The target was a cysteine-rich CPCC domain-containing protein from Bacillota.

Target sequence: MKYTCPCCGYKTLDEKPPGTYDICEICFWEDDGYQYEHPDEDGANYVSFREAQQNFKKFGAKGEKSLQYVRKPNKSDIKGPNWKPLE

Starting antibody Fv, with heavy (HC) and light (LC) chains each numbered sequentially: VH: QVQLQQSGPRLVRPSQTLSLTCAISGDSVSNSKALWSWIRQSPSRGLEWLGRTRYYSKWHNDYAVSVKSRITVNPDTSRNQFTLQLNSVTPEDTALYYCARAYREDDTPVSAFDYWGQGTLVTVSS VL: QSALTQPASVSGSPGQSITISCTGTSSDGKFRNYVSWYQQHPDKAPKVLLYEVNKRPSGVSSRFSGSKSGNTASLTISGLQAEDQADYHCSSKMSGTRWVFGGGTKLTVL

Predicted complex (target, then binder):
Amino acid sequence: MKYTCPCCGYKTLDEKPPGTYDICEICFWEDDGYQYEHPDEDGANYVSFREAQQNFKKFGAKGEKSLQYVRKPNKSDIKGPNWKPLE
Amino acid sequence: QVQLQQSGPRLVRPSQTLSLTCAISGDSVSNSKALWSWIRQSPSRGLEWLGRTRYYSKWHNDYAVSVKSRITVNPDTSRNQFTLQLNSVTPEDTALYYCARAYREDDTPVSAFDYWGQGTLVTVSS
Amino acid sequence: QSALTQPASVSGSPGQSITISCTGTSSDGKFRNYVSWYQQHPDKAPKVLLYEVNKRPSGVSSRFSGSKSGNTASLTISGLQAEDQADYHCSSKMSGTRWVFGGGTKLTVL
């Protein structure tokens, strides 16, 4: 069973977020529970949770330095039905 | 250079708590780029990661599922060290215990333990 | 039981190249990018040789190189020397920021 990544909304995580430290293979977001509760701060990720969501929208990763590690979503990937971005 | 010096008892009786200390020189236990880990080694299981502590704004801990109910890793900033406590030990917990640092630059994945303690052979026996 | 499979032993002669494999059982691609390798001499702590598949820390000889293909990472030691006789461990970061190690490979230099 896969769980919804808080950053990109795709079901990629093996444990239920937040606070798992699992890394999403689509956007490379590391599920840092501190950053989940403080969305404008850095932490395990060099970008904030809010910035990571914006970056994923722009170029498909949490940040530019993560582009070499991600994959694009494909038709077998599922978005969490209740996921929505910050704000 | 970073050095990790281990200490603690080498013989522990079953059902008691195994406690080990790792003293750090050349780095800070509160270095936000470091994950301070315990790893053990036995002939039957090889190397086995147990858990870690890390500082970013506050302390964050994670533990291997196999020991999660029995383990605590505690930092001590005043002595620049961190400890392992493993409760309710059995002879299966007999192993050579290492502390180790995993270092992380910003957006790179954590992938290596670059500094290790000297090892402490802990025997659990009645 | 280890989730990473290594051969129990390999051997080579001085000057030769040898390769040690590390194969994951997971179809999850996450472990492939986080593979590291450690050298361990008898009665010594492990020493990191490679991280992130093929990156070498400062001070580690360029004789040690790494690669991956599919679910298998490989450590190659070129120009084999007597001091290379040791145990070699692979490791990978798995789901939940947890690490797993291979069973280890004993390298004998003949």

All structures and binding effects described here were predicted by computation, not measured.

The first variant combined LC K30→A in CDR-L1 with LC G96→R in CDR-L3. The lysine had formed a salt bridge with target D22, while the glycine grazed target E15, T20, Y21 and D22. Binding was predicted to be looser than in the starting design, which remained the template. The variant could not be placed reliably on the target; a lost charge pair or crowding by arginine may have been responsible.

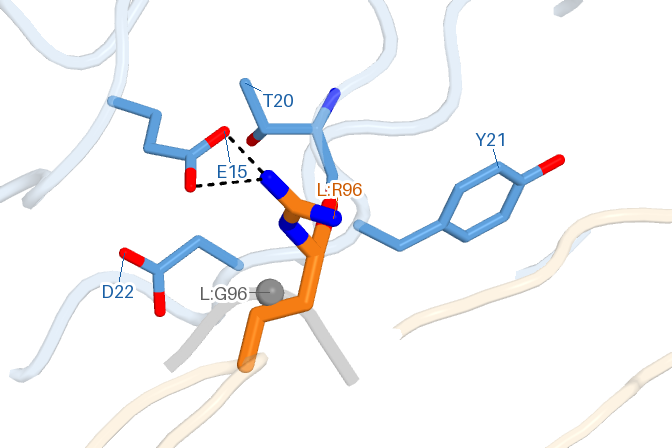
LC G96→R near target E15, T20, Y21 and D22, with the old residue gray, the new one orange and the target blue. Each close-up shows one of several predicted models, with close polar atoms joined by dashes; the text follows the consensus of the predictions, so the two can differ.

HC D107→T in CDR-H3 was paired with LC K93→N in CDR-L3. The aspartate had rested against target Y46 and K65, and the lysine had formed a salt bridge with target E30. Computed affinity showed essentially no change, and the template stayed. Threonine touched target K65, HC D106 took over against target Y46, and asparagine found no steady partner. The salt bridge was apparently dispensable, or its loss was offset.

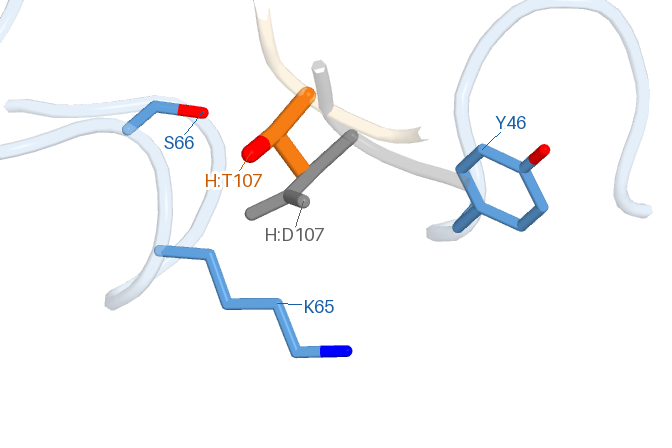
HC D107→T beside target Y46, K65 and S66.

HC R104→K and HC D107→G both altered CDR-H3. The arginine had paired with target E30 and hydrogen-bonded to the target A44 backbone, but lay near the positive target K62; the aspartate had touched target Y46 and K65. Predicted affinity improved, and this variant became the template. Lysine kept the salt bridge without the close like charge, the glycine backbone hydrogen-bonded to target S66, and HC D106 settled against target Y46. Reduced repulsion and a more pliable loop could each have contributed.

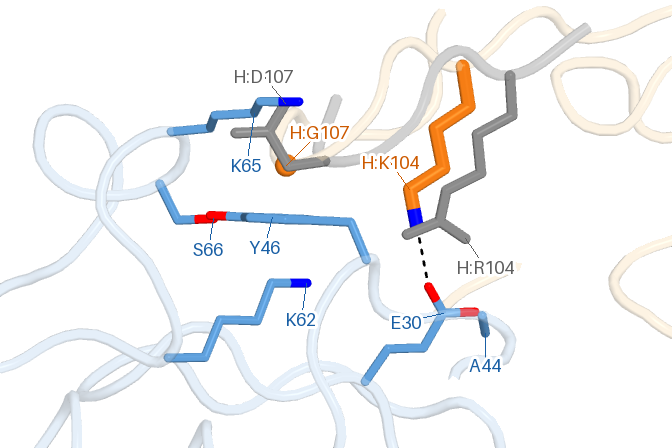
HC R104→K and D107→G with target E30, A44, Y46, K62, K65 and S66.

In CDR-L3, LC S95→G and LC T97→N replaced a serine that now lay against target D22 and a threonine that brushed target Y21 and E30. Variant and template were predicted to bind about equally, so neither change was kept. Asparagine hydrogen-bonded to target E30, and HC Y56 to target Y21, while glycine made only glancing contact. The new bonds may merely have repaid the cost of displacing water.

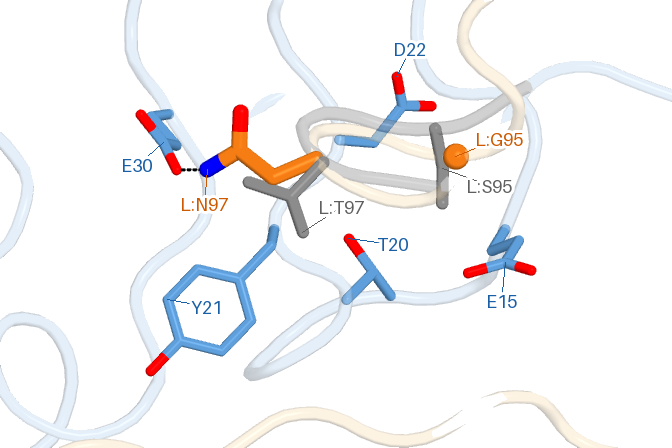
LC S95→G and T97→N near target Y21, D22 and E30.

HC K33→H in CDR-H1 and LC F31→Y in CDR-L1 changed residues with no steady target contact. Modelled binding was tighter, and both were carried forward. Histidine stayed unengaged, but tyrosine hydrogen-bonded to target D22 and the target I23 backbone, and LC K30 reached the target T12 backbone. The added hydroxyl plausibly outweighed the loss of contacts from HC R54 to target E30 and HC H60 to target Y21, although its effect was not isolated.

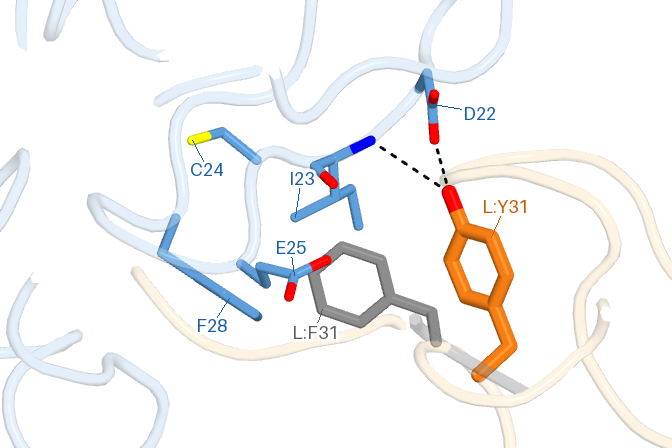
LC F31→Y beside target D22, I23, C24, E25 and F28.

HC F113→L, made alone, shrank a CDR-H3 residue that had no lasting contact with the target. The prediction was a gain in affinity, and the variant became the template. Leucine made no steady contact either, but HC Y56 now packed against target Y34. Direct contacts did not explain the gain, which may have come from repositioned loops.

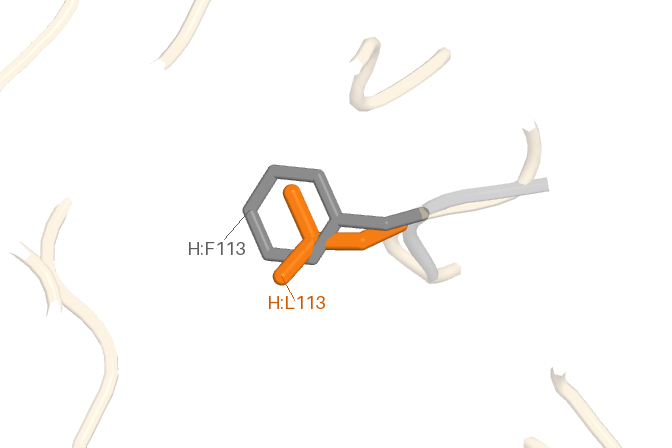
HC F113→L, with no target residue close enough to show.

HC D106→L replaced the CDR-H3 aspartate that lay against target Y46 and formed a salt bridge with target K65. Predicted affinity worsened sharply. Leucine still met target Y46 but could not pair with the lysine; HC Y56 also lost target D32, and LC Y34 lost target F28. This single change suggested that the carboxylate helped hold the wider interface in register.

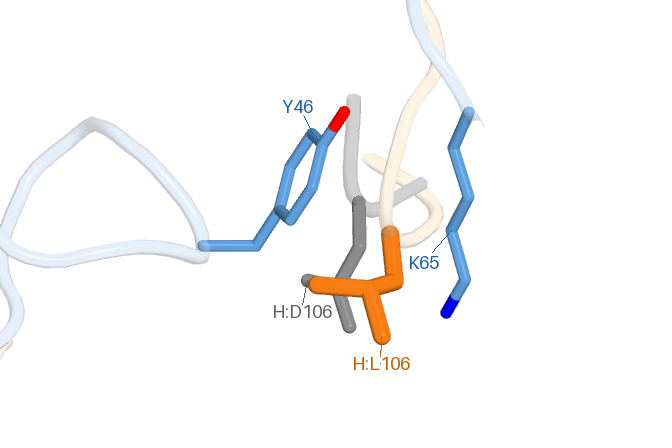
HC D106→L beside target Y46 and K65.

HC D106→G removed the same side chain, while LC G96→H replaced a glycine now joined to target Y21 by a backbone-to-backbone hydrogen bond. The variant was expected to bind far more weakly than the template. The new glycine disengaged, histidine only skimmed target Y21, and HC T108 left target Y69. Contacts gained elsewhere, including a salt bridge from HC R54 to target E30, apparently could not compensate.

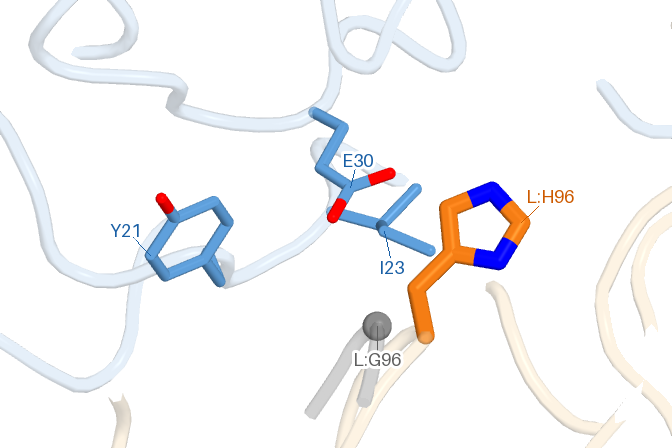
LC G96→H near target Y21, I23 and E30.

HC R52→G and HC Y56→M altered CDR-H2. The arginine had grazed target Y21, whereas the tyrosine had hydrogen-bonded to target D32 and packed against it and target Y34, G43 and A44. Binding was predicted to be much looser. Methionine touched target G43, A44 and Y46, while HC S57 and H60 slipped off target Y34. A flexible side chain lacking ring and hydroxyl probably fitted poorly, though removing arginine could also have unsettled the loop.

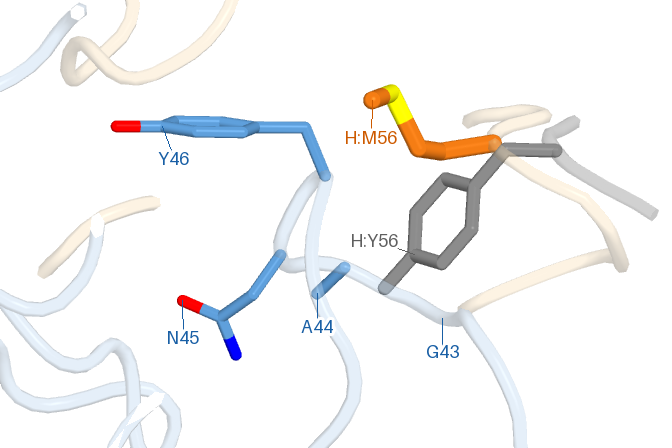
HC Y56→M near target G43, A44, N45 and Y46, with the old binder overlaid on the new pose.

HC D106→E lengthened the acid facing target Y46 and K65, and HC G107→D replaced the glycine whose backbone bonded to target S66. The computed result was a loss in affinity. Those contacts survived, aspartate touched target K65, and HC H33 and R54 reached target Y46. The contacts therefore did not explain the loss; strain or repulsion between neighboring acids was possible.

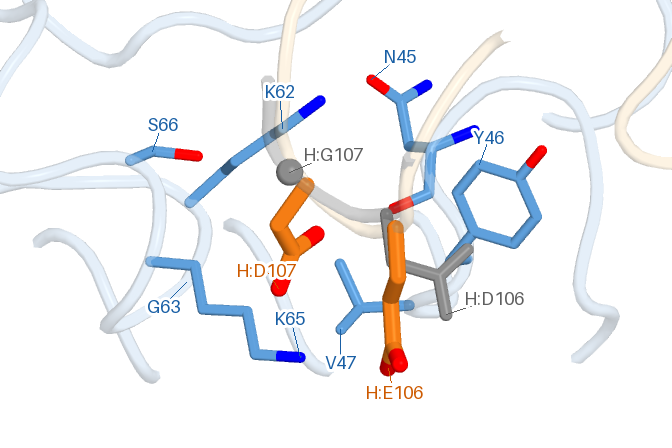
HC D106→E and G107→D with target Y46, K62, K65 and S66.

LC T97→Y and LC R98→K changed a threonine resting on target Y21 and an arginine just reaching target E15. Predicted affinity fell steeply. Tyrosine packed against target Y21 and hydrogen-bonded to target E30, but lysine had no steady partner, HC Y56 lost target Y34, and LC Y34 lost target F28. Accommodating the larger ring may have disturbed packing elsewhere.

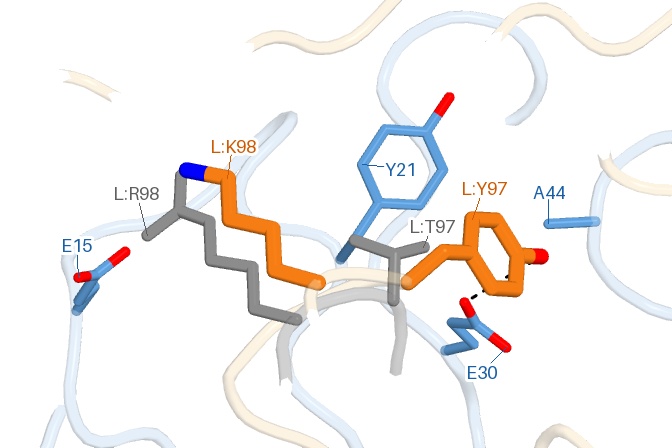
LC T97→Y and R98→K near target E15, Y21, E30 and A44.

HC D106→L, at the contact with target Y46 and K65, was next combined with LC E52→R, which reversed a CDR-L2 charge at the edge of target Y69. Against the template, modelled binding was far weaker. No dependable pose emerged. The leucine change alone had already been costly, so arginine's share remained unknown.

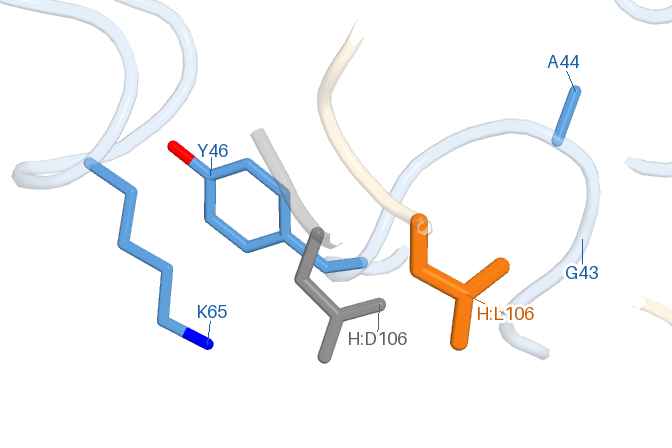
HC D106→L with target G43, A44, Y46 and K65.

HC T108→N in CDR-H3 accompanied LC G96→Y. Threonine had leaned on target Y69, and glycine had bonded to the target Y21 backbone. The prediction was much looser binding. Asparagine kept its partner and added a hydrogen bond, while tyrosine traded the backbone bond for contact with target I23 and E30. HC Y56 and S57 lost target Y34, and LC Y34 lost target F28. As with arginine and histidine, bulk at LC position 96 probably hindered close approach.

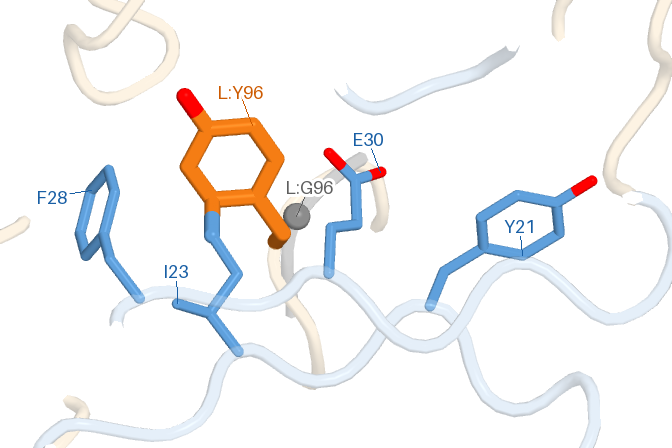
LC G96→Y near target Y21, I23, F28 and E30.

HC R52→S and HC Y56→D replaced the arginine bordering target Y21 and the tyrosine spanning target D32, Y34, G43 and A44. A large loss in affinity was computed. The pose was too uncertain to assign contacts, but exchanging an aromatic ring for a negative charge near target D32 could have cost packing and added repulsion.

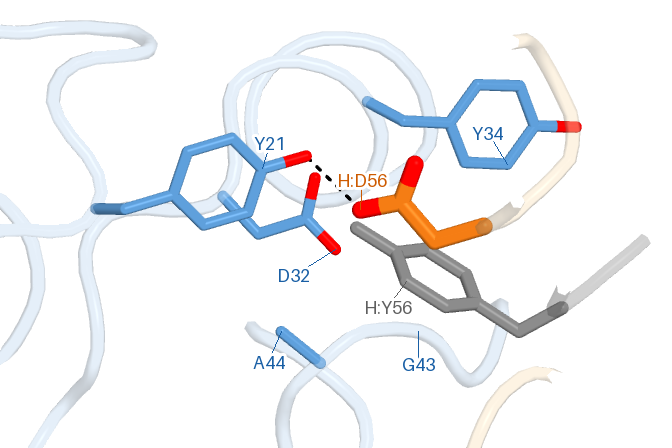
HC Y56→D with target Y21, D32, Y34, G43 and A44.

HC R52→Y changed the same arginine, while LC Y31→R replaced the tyrosine bonded to target D22 and I23. Predicted affinity worsened greatly. The new tyrosine only brushed target Y21, the new arginine paired with target D14 instead, and HC Y56 lost target Y34. Complementary charge seemed a poor substitute for a well-placed hydroxyl, though either change could have been responsible.

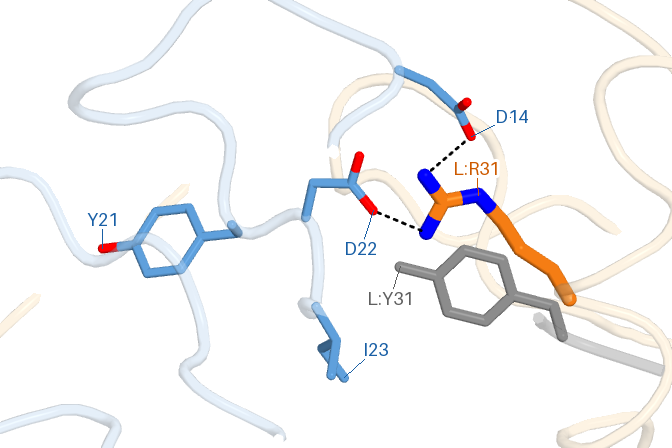
LC Y31→R near target D14, Y21, D22 and I23.

LC Y31→D and LC Y34→L replaced CDR-L1 tyrosines, the former bonded to target D22 and I23, the latter resting on target F28. The variant was predicted to bind more weakly than the template. Neither replacement held a contact, and the bonds from LC K30 to target I23 and LC G96 to target Y21 disappeared. Shorter side chains probably fell short of the surface, and target D22 may have repelled the aspartate.

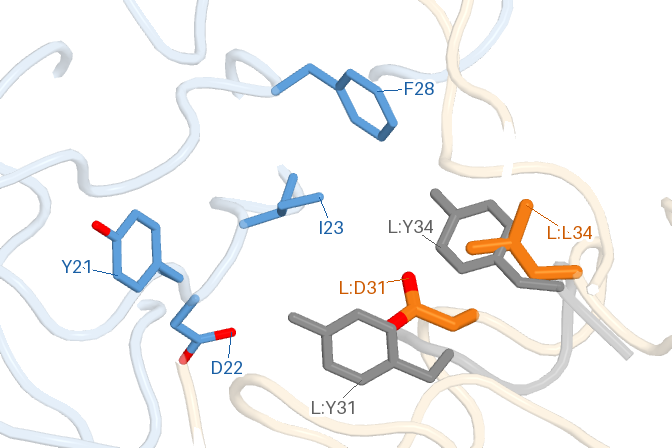
LC Y31→D and Y34→L beside target Y21, D22, I23 and F28.

HC D106→G and LC T97→R replaced the aspartate engaging target Y46 and K65 and the threonine against target Y21. Computed binding was far looser. Arginine kept the threonine's contact, but glycine scarcely reached the aspartate's partners, and hydrogen bonds from HC G107 to target S66 and HC Y56 to target D32 were lost. The missing carboxylate was again a likely contributor.

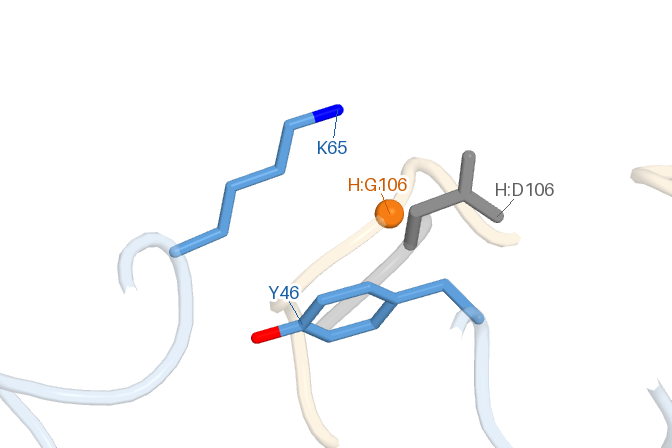
HC D106→G beside target Y46 and K65.

The best design was thus the template carrying HC K33→H, R104→K, D107→G and F113→L with LC F31→Y. It was predicted to bind far better than the starting Fv, and its interface was modelled with moderate confidence.

Its sequence: VH: QVQLQQSGPRLVRPSQTLSLTCAISGDSVSNSHALWSWIRQSPSRGLEWLGRTRYYSKWHNDYAVSVKSRITVNPDTSRNQFTLQLNSVTPEDTALYYCARAYKEDGTPVSALDYWGQGTLVTVSS VL: QSALTQPASVSGSPGQSITISCTGTSSDGKYRNYVSWYQQHPDKAPKVLLYEVNKRPSGVSSRFSGSKSGNTASLTISGLQAEDQADYHCSSKMSGTRWVFGGGTKLTVL

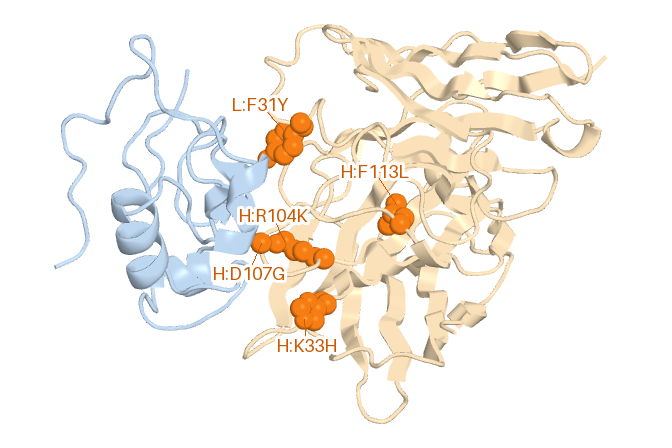
The whole complex, with the target pale blue, the binder pale orange and side chains differing from the start as orange spheres.

In CDR-H3, the predictions favored a short acid at HC 106 against target Y46 and K65, the preference most directly supported among the contacts. It was followed by HC G107 bonding to target S66, HC T108 against target Y69, and HC P109 against target F28 and Y69. Away from the target, leucine was preferred to phenylalanine at HC 113. In CDR-H2, the favored arrangement set the ring and hydroxyl of HC Y56 against target D32 and Y34, with HC S57, K58 and H60 also around that target tyrosine.

On the light chain, the predictions favored positive LC K30 near target D14 and D22, hydrogen-bonding LC Y31 at target D22 and I23, aromatic LC Y34 on target F28, and compact LC G96 and T97 beside target Y21. Mostly through paired changes, they argued against removing the charge at HC 106, replacing HC R52 or the contacting tyrosines, and adding bulk at LC 96 or 97, even where a replacement made new contacts of its own.